Redesigning a nanobody against ketosteroid isomerase

The target is ketosteroid isomerase from Aliterella atlantica CENA595: MSQAAQKAAISQYYASLAAMDRDGWLEVLAADAVIYDPVGKPPLRVQENSPKFFDLLSRFYKQFAIVQDYVFIVGQKAAVKWTMRVVAINERTAKAEGISVFEFDKQGKIALIESYWDEASIKGQLAG

The starting binder is a nanobody (VHH): QVQLQESGGGLVQAGGSLRLSCAAAGRTDDIEVMGWFRQAPGKEREFVGTMFFLLGVTYYADSVKGRFIISRDNAKNTVYLQMNSLKPEDTAVYYCAASKFGLLGFVPEDYWGQGTQVTVSS

This is the structural model for those sequences.
């Protein structure tokens, strides 16, 4: 699988989240994909959990954008440094940075995401 | 693991009030959402209202808006449902529910209480 195709899958992953587009999000994920976001919390199992995940995400955020600042790909893994900017439904805003590691399966679908970032910092910015 | 315990149900005359409580115990650190659902005999469970703790935002079903108020005691990990101007159609088993919610790393674990009966007589 080419690096261009891997970058496109990652871009679609983030664009789908920003658009609250569950179908576009699922399209780039393996059926058995697992997401640790952040690492240290119980994982999101994509097929089982995605309807509720998007329902709550859309009720929590008015706007949500992630910019890929840097992408580094080796074999079937990618490391992405990102910046996230959000507007919550209470009109408060927050900014966070993090690193996510993506692992692709043989079909070029994302099978594993491990995200490293400080959730407590963004919670402090959003508290009403 | 989170355990939810409802209390405060009972029999009340139409037009009256009741206050339900839901105490959360166990690993409650990451609970962000708590709310109430109800189920009348022979009907599906329906949404009543919910509170997002971090944002301080509360949502209600149209059928209860203006009559029911959700509030929270942070010190005791307890959420309340103040039910005013009760109608016979509010008769149901009321369930407390809680969810953990991360900002991008949402973990959709749902926890439910055993329910408490509310009966509104005409």
């Amino acid at each position: 699988m080419s690096q261009a195709a891997q970058k496109a899958a990652i871009s679609q992953y983030y664009a789908s989240l920003a658009a609250m587009d569950r179908d576009g999000w699922l399209e780039v994920l393996a059926a058995d994909a697992v997401i640790y976001d952040p690492v240290g919390k119980p994982p999101l199992r994509v097929q089982e959990n995605s309807p509720k995940f998007f329902d709550l995400l859309s009720r929590f955020y008015k706007q949500f954008a992630i910019v890929q600042d840097y992408v580094f790909i080796v074999g079937q893994k990618a490391a992405v440094k990102w910046t996230m900017r959000v507007v919550a439904i209470n009109e408060r805003t927050a900014k966070a940075e993090g690193i996510s590691v993506f692992e692709f399966d043989k079909q070029g679908k994302i099978a594993l995401i491990e995200s490293y970032w400080d959730e407590a910092s963004i919670k402090g910015q959003l508290a009403g | 693991q989170v355990q939810l315990q409802e209390s405060g149900g009972g029999l009340v005359q139409a037009g009256g009030s009741l206050r339900l409580s839901c105490a959360a115990a166990g690993r409650t650190d990451d609970i962000e959402v708590m709310g109430w659902f109800r189920q009348a005999p022979g009907k599906e469970r329906e949404f009543v209202g919910t509170m997002f703790f971090l944002l301080g935002v509360t949502y209600y079903a149209d059928s209860v808006k203006g009559r029911f108020i959700i509030s929270r005691d942070n010190a005791k990990n307890t959420v309340y449902l103040q039910m005013n101007s009760l109608k016979p159609e509010d008769t149901a088993v009321y369930y407390c529910a809680a969810s953990k919610f991360g900002l991008l790393g949402f973990v959709p674990e749902d926890y439910w209480g055993q329910g408490t009966q509310v009966t509104v007589s005409s």

The site centers on a target helix that presents hydrophobic Phe53, Leu56 and Phe60 alongside positively charged Lys52 and Arg59. Around it are the target's loop from Asp37 to Leu44, its stretch from Met84 to Asn90, and its C-terminal segment from Trp117 to Gly128. The nanobody meets this surface with its three binding loops, CDR1, CDR2 and CDR3.

All structures and outcomes here are computed rather than measured, and may be mistaken. Residues are numbered sequentially along each chain, not by an antibody scheme. Every substitution is in the binder, and each variant is built from and compared with the incumbent, the best design so far.

Variant 1. Gly102→Ala adds a methyl group to a CDR3 residue that only grazes target Glu119. Predicted affinity is essentially unchanged, so the starting design stays. Alanine brushes target Asp37, Pro38 and Glu119, which suggests there is room for a side chain but little to gain from such light contact.

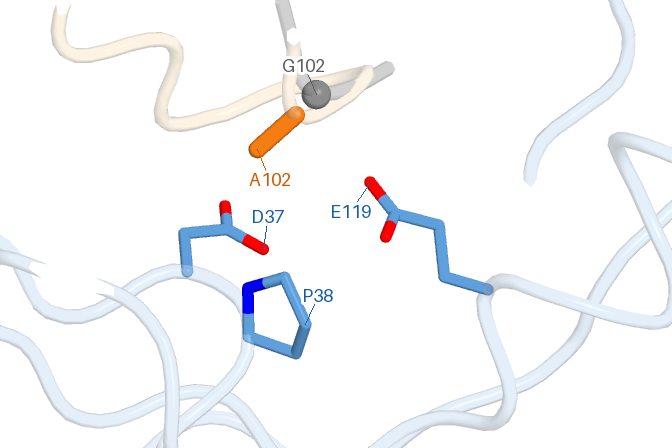
Gly102→Ala, with the old residue in gray, the new one in orange, and target Asp37, Pro38 and Glu119 in blue. Only one of the repeated predictions is pictured each time, with dashes for its possible hydrogen bonds; the text goes by what most predictions agree on, which may be fewer bonds.

Variant 2. Leu55→Glu replaces a CDR2 leucine that rests against target Phe60, Ala88 and Asn90, with a backbone hydrogen bond to the last. The variant is predicted to bind far more weakly and is dropped. No reliable pose emerges, but a likely cause is the cost of placing a charge against a largely nonpolar patch.

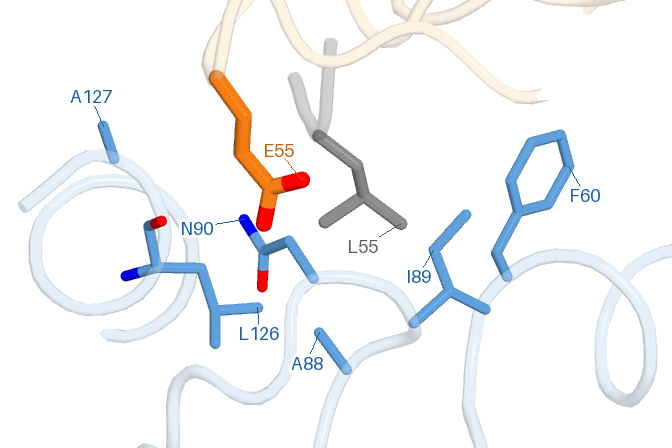
Leu55→Glu, shown with target residues including Phe60, Ala88 and Asn90.

Variant 3. Tyr59→Ile + Phe101→Tyr alters two loops. In CDR2, Tyr59 hydrogen-bonds to the backbone of target Arg59; in CDR3, Phe101 lies against target Leu56, Leu57 and Phe60. The result is about level by the score, and the incumbent holds. The pose shifts, with Ile59 against target Arg59 and Tyr101 over at target Pro42. New contacts, such as binder Phe106 with target Leu44, may offset those lost along the helix.

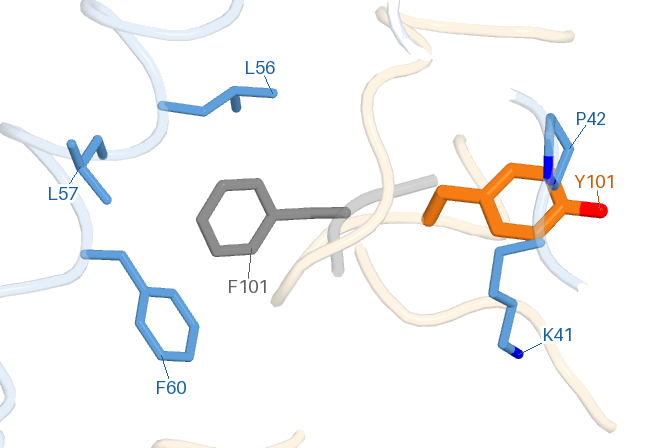
Phe101→Tyr among target Lys41, Pro42, Leu56, Leu57 and Phe60.

Variant 4. Leu54→Asn + Asp110→Gly changes a CDR2 leucine that touches target Lys123 and Ala127 and shares a backbone hydrogen bond with Gly128, plus a CDR3 aspartate salt-bridged to target Lys52. Predicted affinity falls sharply, and neither is kept. The modelled pose is too uncertain to read. Lost hydrophobic contact, the missing charge pair or both could be responsible.

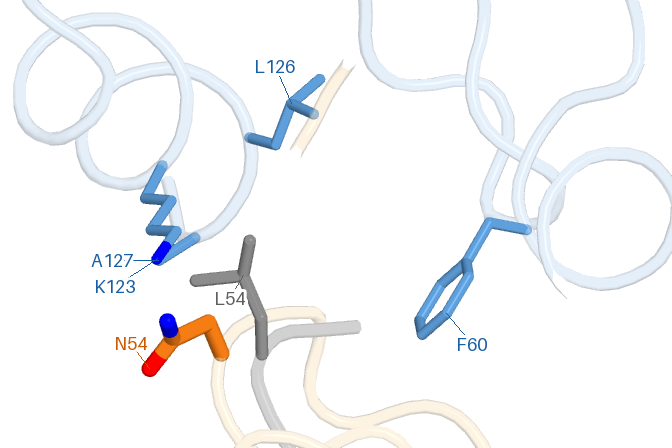
Leu54→Asn, shown with target Phe60, Lys123, Leu126 and Ala127.

Variant 5. Gly102→Thr puts a branched, hydroxyl-bearing side chain where glycine skims target Glu119. It performs about the same in silico and is not adopted. Threonine hydrogen-bonds to the backbone of target Asp37 and touches Lys41 and Glu119, while binder Phe101 loses target Leu57. The gains and the loss may cancel.

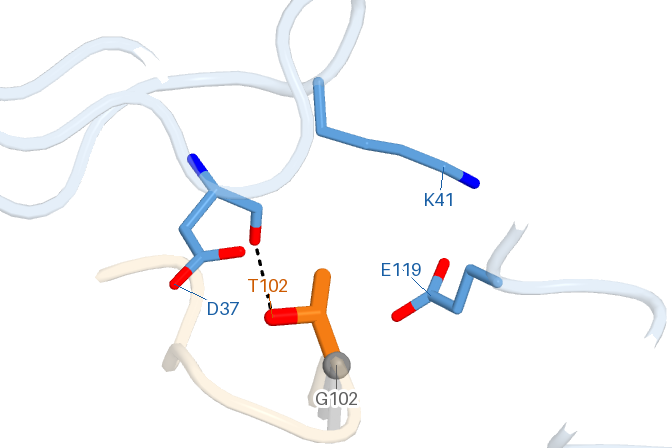
Gly102→Thr beside target Asp37, Lys41 and Glu119.

Variant 6. Leu54→Tyr + Ser99→Trp + Leu103→Arg enlarges three side chains. Leu54 contacts the target's C-terminal end, and Ser99 hydrogen-bonds to target Lys52. Leu103 nestles among target Phe60, Tyr61, Trp117, Glu119 and Ile122. The combination is inferior by the score and is set aside. Tyr54 preserves the leucine's contacts, but Trp99 finds no stable partner, and Arg103 leaves the aromatic cluster for target Lys41. That lost packing is a plausible cause, though it is not tested alone.

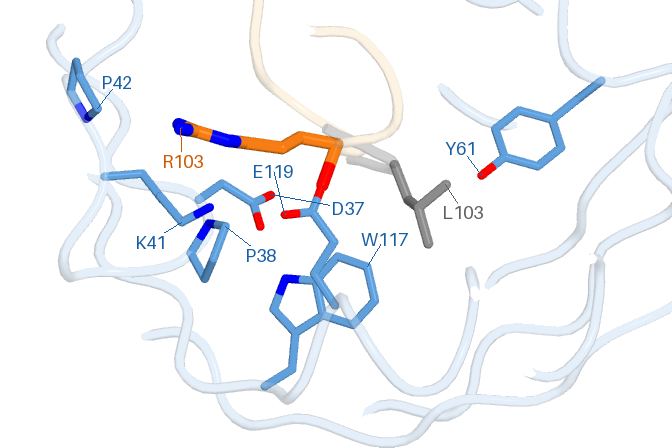
Leu103→Arg with nearby target residues, including Lys41, Tyr61, Trp117 and Glu119.

Variant 7. Ser99→Arg + Val107→Ser + Pro108→Ile reworks CDR3, where Ser99 and Pro108 both contact target Lys52 and Val107 lightly touches target Pro42 and Pro43. Predicted affinity rises greatly, making this the new incumbent. Ser107 hydrogen-bonds to the backbone of target Pro42, and Ile108 reaches target Leu56 as well as Lys52. The binder's neighboring Phe106 gains contact with target Ile35 and Asp37 and a backbone hydrogen bond to Leu44. A better-seated loop may explain the gain, even with Arg99 close to the like charge of target Lys52, but no single substitution can take the credit.

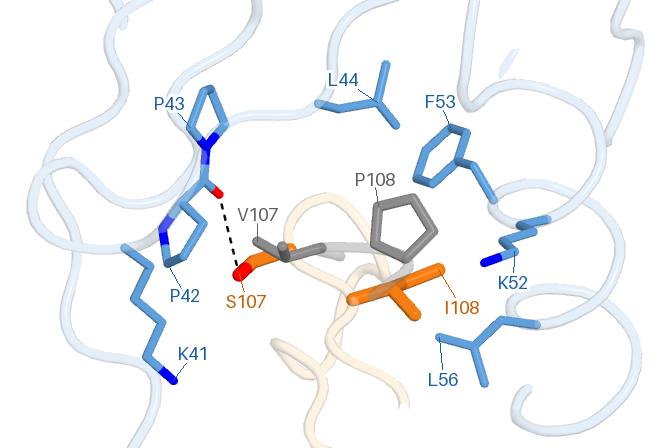
Val107→Ser + Pro108→Ile, with target residues including Pro42, Leu44, Lys52 and Leu56.

Variant 8. Arg99→Gln + Phe106→Ile removes the positive charge near target Lys52 and swaps out a ring that contacts target Ile35, Asp37, Leu44 and Phe53. The pair underperforms in silico and is discarded. Gln99 makes no lasting contact, while Ile106 loses target Ile35 and the backbone bond to Leu44. Isoleucine may fill this space less well, although position 99 could also contribute.

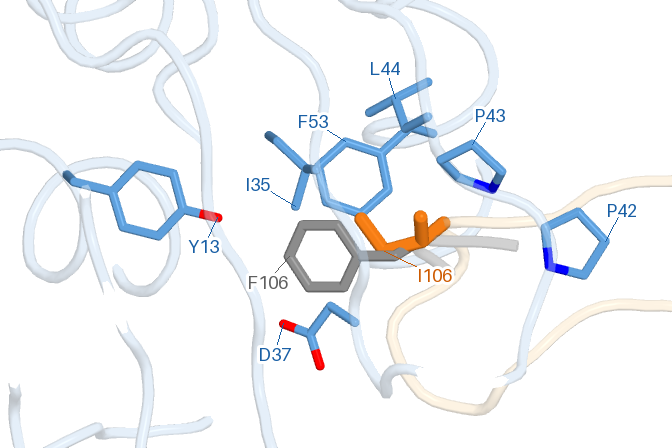
Phe106→Ile amid target residues including Ile35, Asp37, Leu44 and Phe53.

Variant 9. Arg99→Glu reverses the charge beside target Lys52. The variant is predicted to bind more weakly, so arginine stays. Glutamate forms a salt bridge with target Arg59 rather than Lys52, while binder Tyr59 loses its hold on that arginine and binder Phe52 loses target Leu56. The new charge pair seems to cost more in neighboring contacts than it returns.

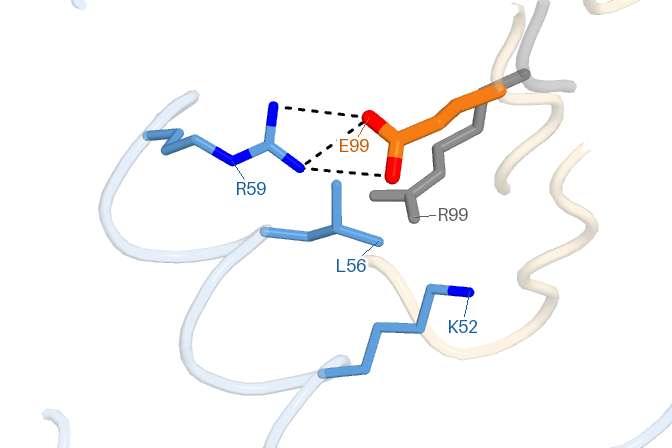
Arg99→Glu near target Lys52, Leu56 and Arg59.

Variant 10. Gly102→Thr returns in the reworked CDR3, where glycine still makes only glancing contact with target Glu119. It is superior by the score and becomes the incumbent. Threonine fits against target Pro38, Lys41 and Glu119, and binder Leu103 recovers its packing with that glutamate. Since the same substitution is neutral in variant 5, its value appears to depend on how the rest of the loop sits.

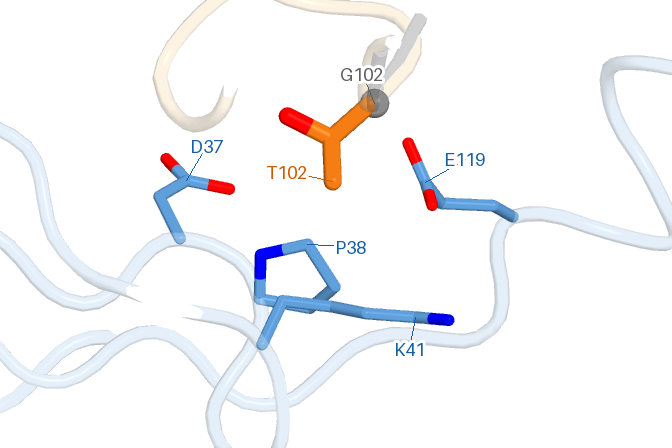
Gly102→Thr with target Asp37, Pro38, Lys41 and Glu119.

Variant 11. Phe101→Leu + Ser107→Thr makes two conservative swaps, at a ring touching target Leu56 and Phe60 and a serine touching target Pro42. Predicted affinity falls steeply, and the incumbent stands. Both new residues keep those partners, and Thr107 even hydrogen-bonds to the backbone of target Pro42. The contacts do not explain the loss.

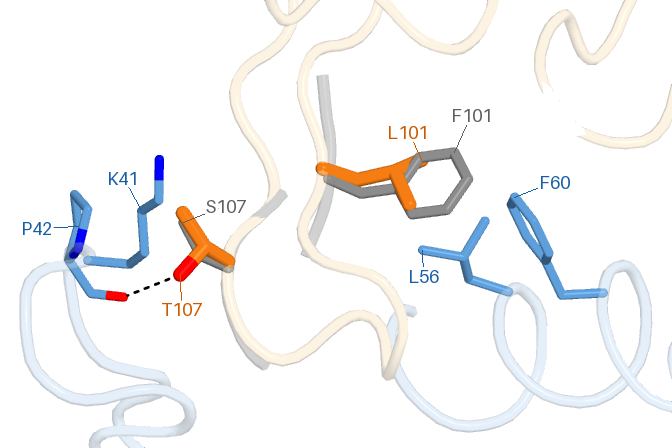
Phe101→Leu + Ser107→Thr beside target Lys41, Pro42, Leu56 and Phe60.

Variant 12. Leu55→Asn + Tyr59→Lys + Leu104→Tyr makes three positions more polar. Leu55 sits on target Phe60, Ala88 and Asn90; Tyr59 holds target Arg59; and Leu104 lies against target Tyr61, Met84 and Trp117. Far inferior by the score, the variant is dropped. Asn55 trades the leucine's partners for target Ile89, Lys59 brings a like charge near target Arg59, and Tyr104 moves to target Leu17, Asp37, Leu57 and Phe64. Disturbed hydrophobic packing and charge repulsion could both play a part.

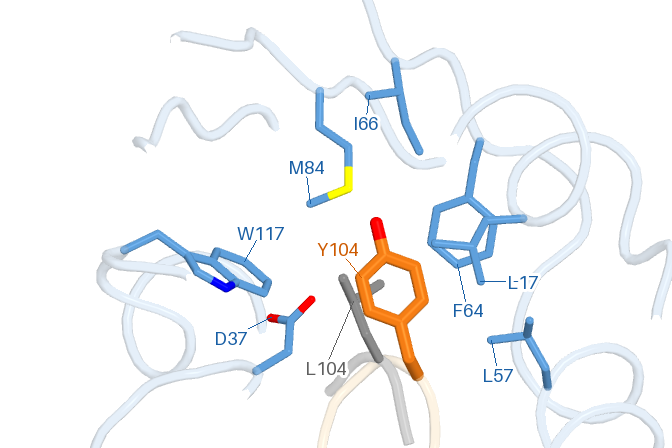
Leu104→Tyr among target residues including Leu17, Asp37, Phe64, Met84 and Trp117.

Variant 13. Glu32→Asp + Phe106→Trp shortens a CDR1 residue now salt-bridged to target Lys123 and enlarges the ring against target Ile35, Asp37, Leu44 and Phe53. It underperforms badly in silico and is not kept. Yet the salt bridge survives, and tryptophan adds target Tyr13, Leu17 and Trp25 and a hydrogen bond to Asp37. The contacts give no clear reason; crowding by the larger ring or strain in the shorter bridge is possible.

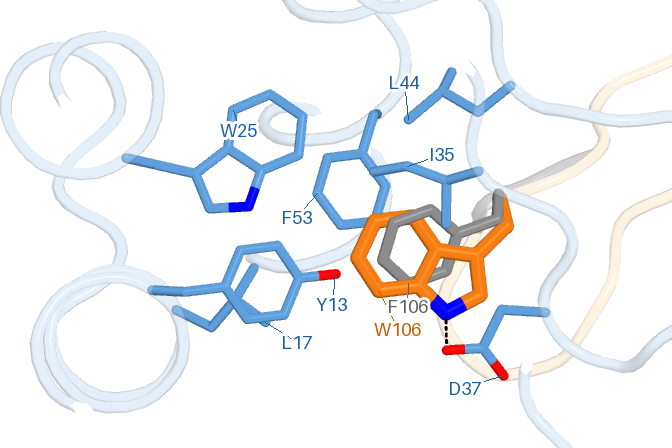
Phe106→Trp with target Tyr13, Leu17, Trp25, Ile35, Asp37, Leu44 and Phe53.

Variant 14. Val33→Ser + Thr58→Ala trims one residue in CDR1 and one in CDR2, neither in consistent contact with the target. The variant is predicted to bind more tightly and takes over as incumbent. Ser33 still has no steady partner, and Ala58 only brushes target Ile89. However, the binder's framework Phe47 now meets target Arg59, its Phe52 reaches target Ile89, and its Val57 touches target Asn90. The benefit is probably indirect, with smaller side chains letting their neighbors settle.

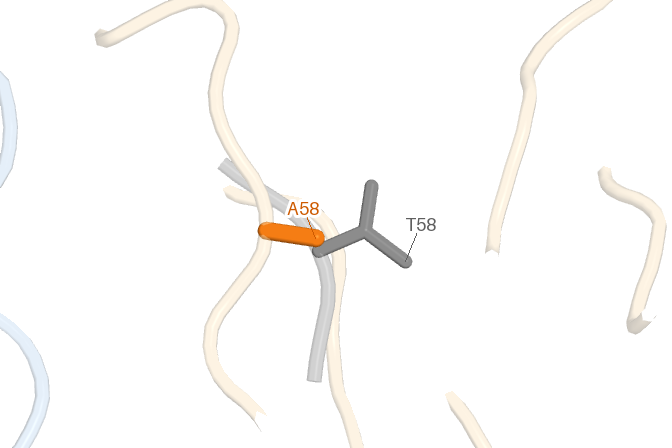
Thr58→Ala, with no target residue near enough to be drawn.

Variant 15. Leu55→Glu is tried on this incumbent, whose leucine still contacts target Phe60, Ala88 and Asn90. Again predicted affinity falls a long way, and leucine stays. Glutamate gives up those partners and the backbone hydrogen bond, touching target Ile89 instead, while binder Phe47 and Phe52 also lose contacts. Together with variant 2, this suggests that the patch favors a nonpolar side chain.

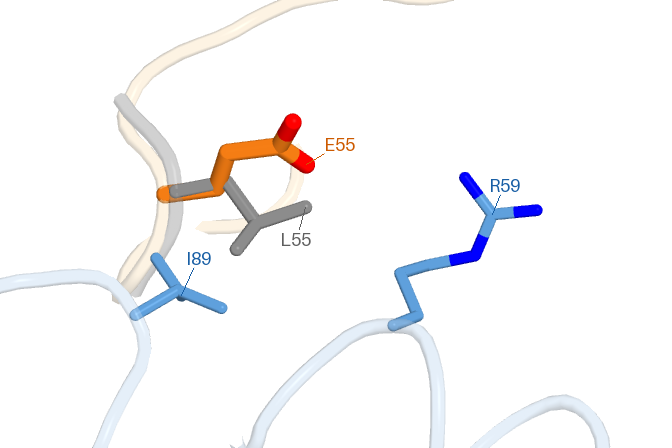
Leu55→Glu near target Arg59 and Ile89, with the old binder laid onto the new pose.

Variant 16. Phe101→Met + Leu104→Tyr + Phe106→Val changes three hydrophobic CDR3 residues. The first touches target Leu56 and Phe60, the second target Tyr61, Met84 and Trp117, and the third target Ile35, Asp37, Leu44 and Phe53. The result is inferior by the score, leaving the incumbent in place. Met101 keeps its partners, Tyr104 exchanges target Tyr61 for Asp37 and Phe64, and Val106 retains its packing but loses the backbone bond to target Leu44. That bond may matter, as in variant 8, though the effects cannot be separated.

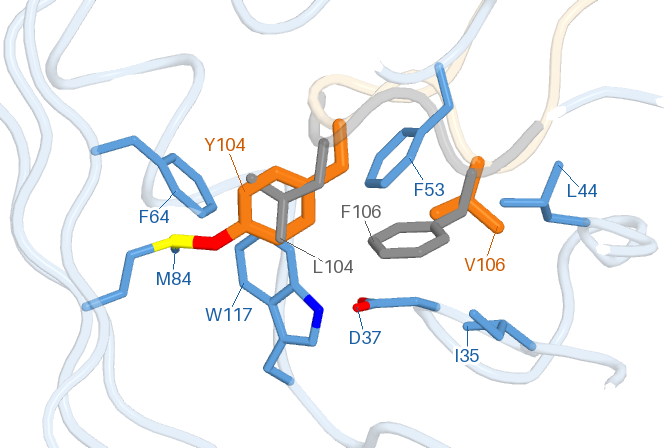
Leu104→Tyr + Phe106→Val, with target residues including Asp37, Leu44, Phe64 and Trp117.

Variant 17. Phe52→Leu + Phe106→His + Ser107→Leu replaces a CDR2 ring spanning target Leu56, Arg59, Phe60 and Ile89, the CDR3 ring beside target Ile35 and Leu44, and the serine on target Pro42. It is predicted to bind much more weakly and is rejected. Leu52 makes only faint contacts, His106 loses target Ile35 and the backbone bond to Leu44, and Leu107 leaves target Pro42. The interface probably loosens in several places at once.

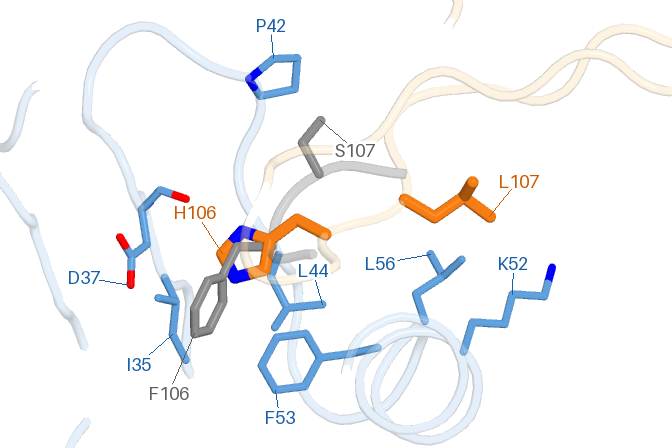
Phe106→His + Ser107→Leu, with target residues including Ile35, Pro42, Leu44 and Lys52.

The best design overall is variant 14, which carries Val33→Ser + Thr58→Ala + Ser99→Arg + Gly102→Thr + Val107→Ser + Pro108→Ile. It is predicted to bind far more tightly than the starting nanobody, and its interface is modelled with confidence.

Its sequence is: QVQLQESGGGLVQAGGSLRLSCAAAGRTDDIESMGWFRQAPGKEREFVGTMFFLLGVAYYADSVKGRFIISRDNAKNTVYLQMNSLKPEDTAVYYCAARKFTLLGFSIEDYWGQGTQVTVSS

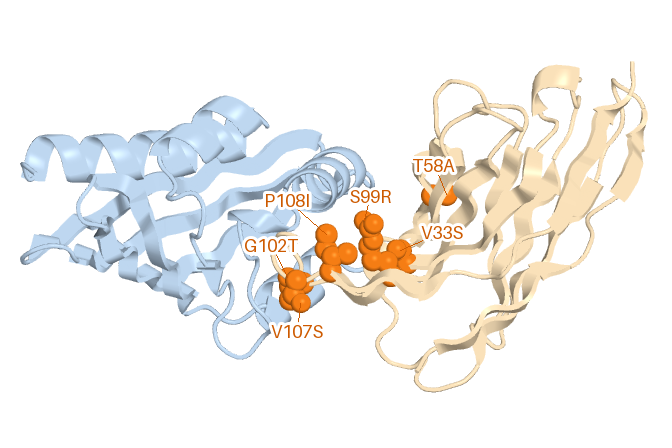
The final complex, with the target in pale blue, the binder in pale orange and the side chains that differ from the start as orange spheres.

Against this target, the predictions favor a mostly hydrophobic interface carried by CDR2 and CDR3. The clearest case is nonpolar Leu55 on the binder, against target Phe60 and Ala88. The aromatic rings of binder Phe52 and Phe101 cover target Leu56 and Phe60, binder Leu54 and Leu103 meet the C-terminal segment, and binder Leu104 rests on target Tyr61, Met84 and Trp117. Binder Phe106 combines packing with a backbone bond to target Leu44, and every variant replacing it, whether with something larger or smaller, underperforms. Apart from position 55, these preferences come from combined substitutions and are less certain.

Around that core, the predictions favor binder Arg99, Ser107 and Ile108 as a set, threonine at 102 once that set is present, and small side chains at 33 and 58 as a pair. The best design also keeps acidic Glu32 and Asp110, which pair with target Lys123 and Lys52 respectively. The predictions argue against glutamate at binder positions 55 and 99 and, more tentatively, against charged or more polar replacements for the leucines at 54, 103 and 104. An added salt bridge or a wider spread of contacts is not enough on its own to raise predicted affinity.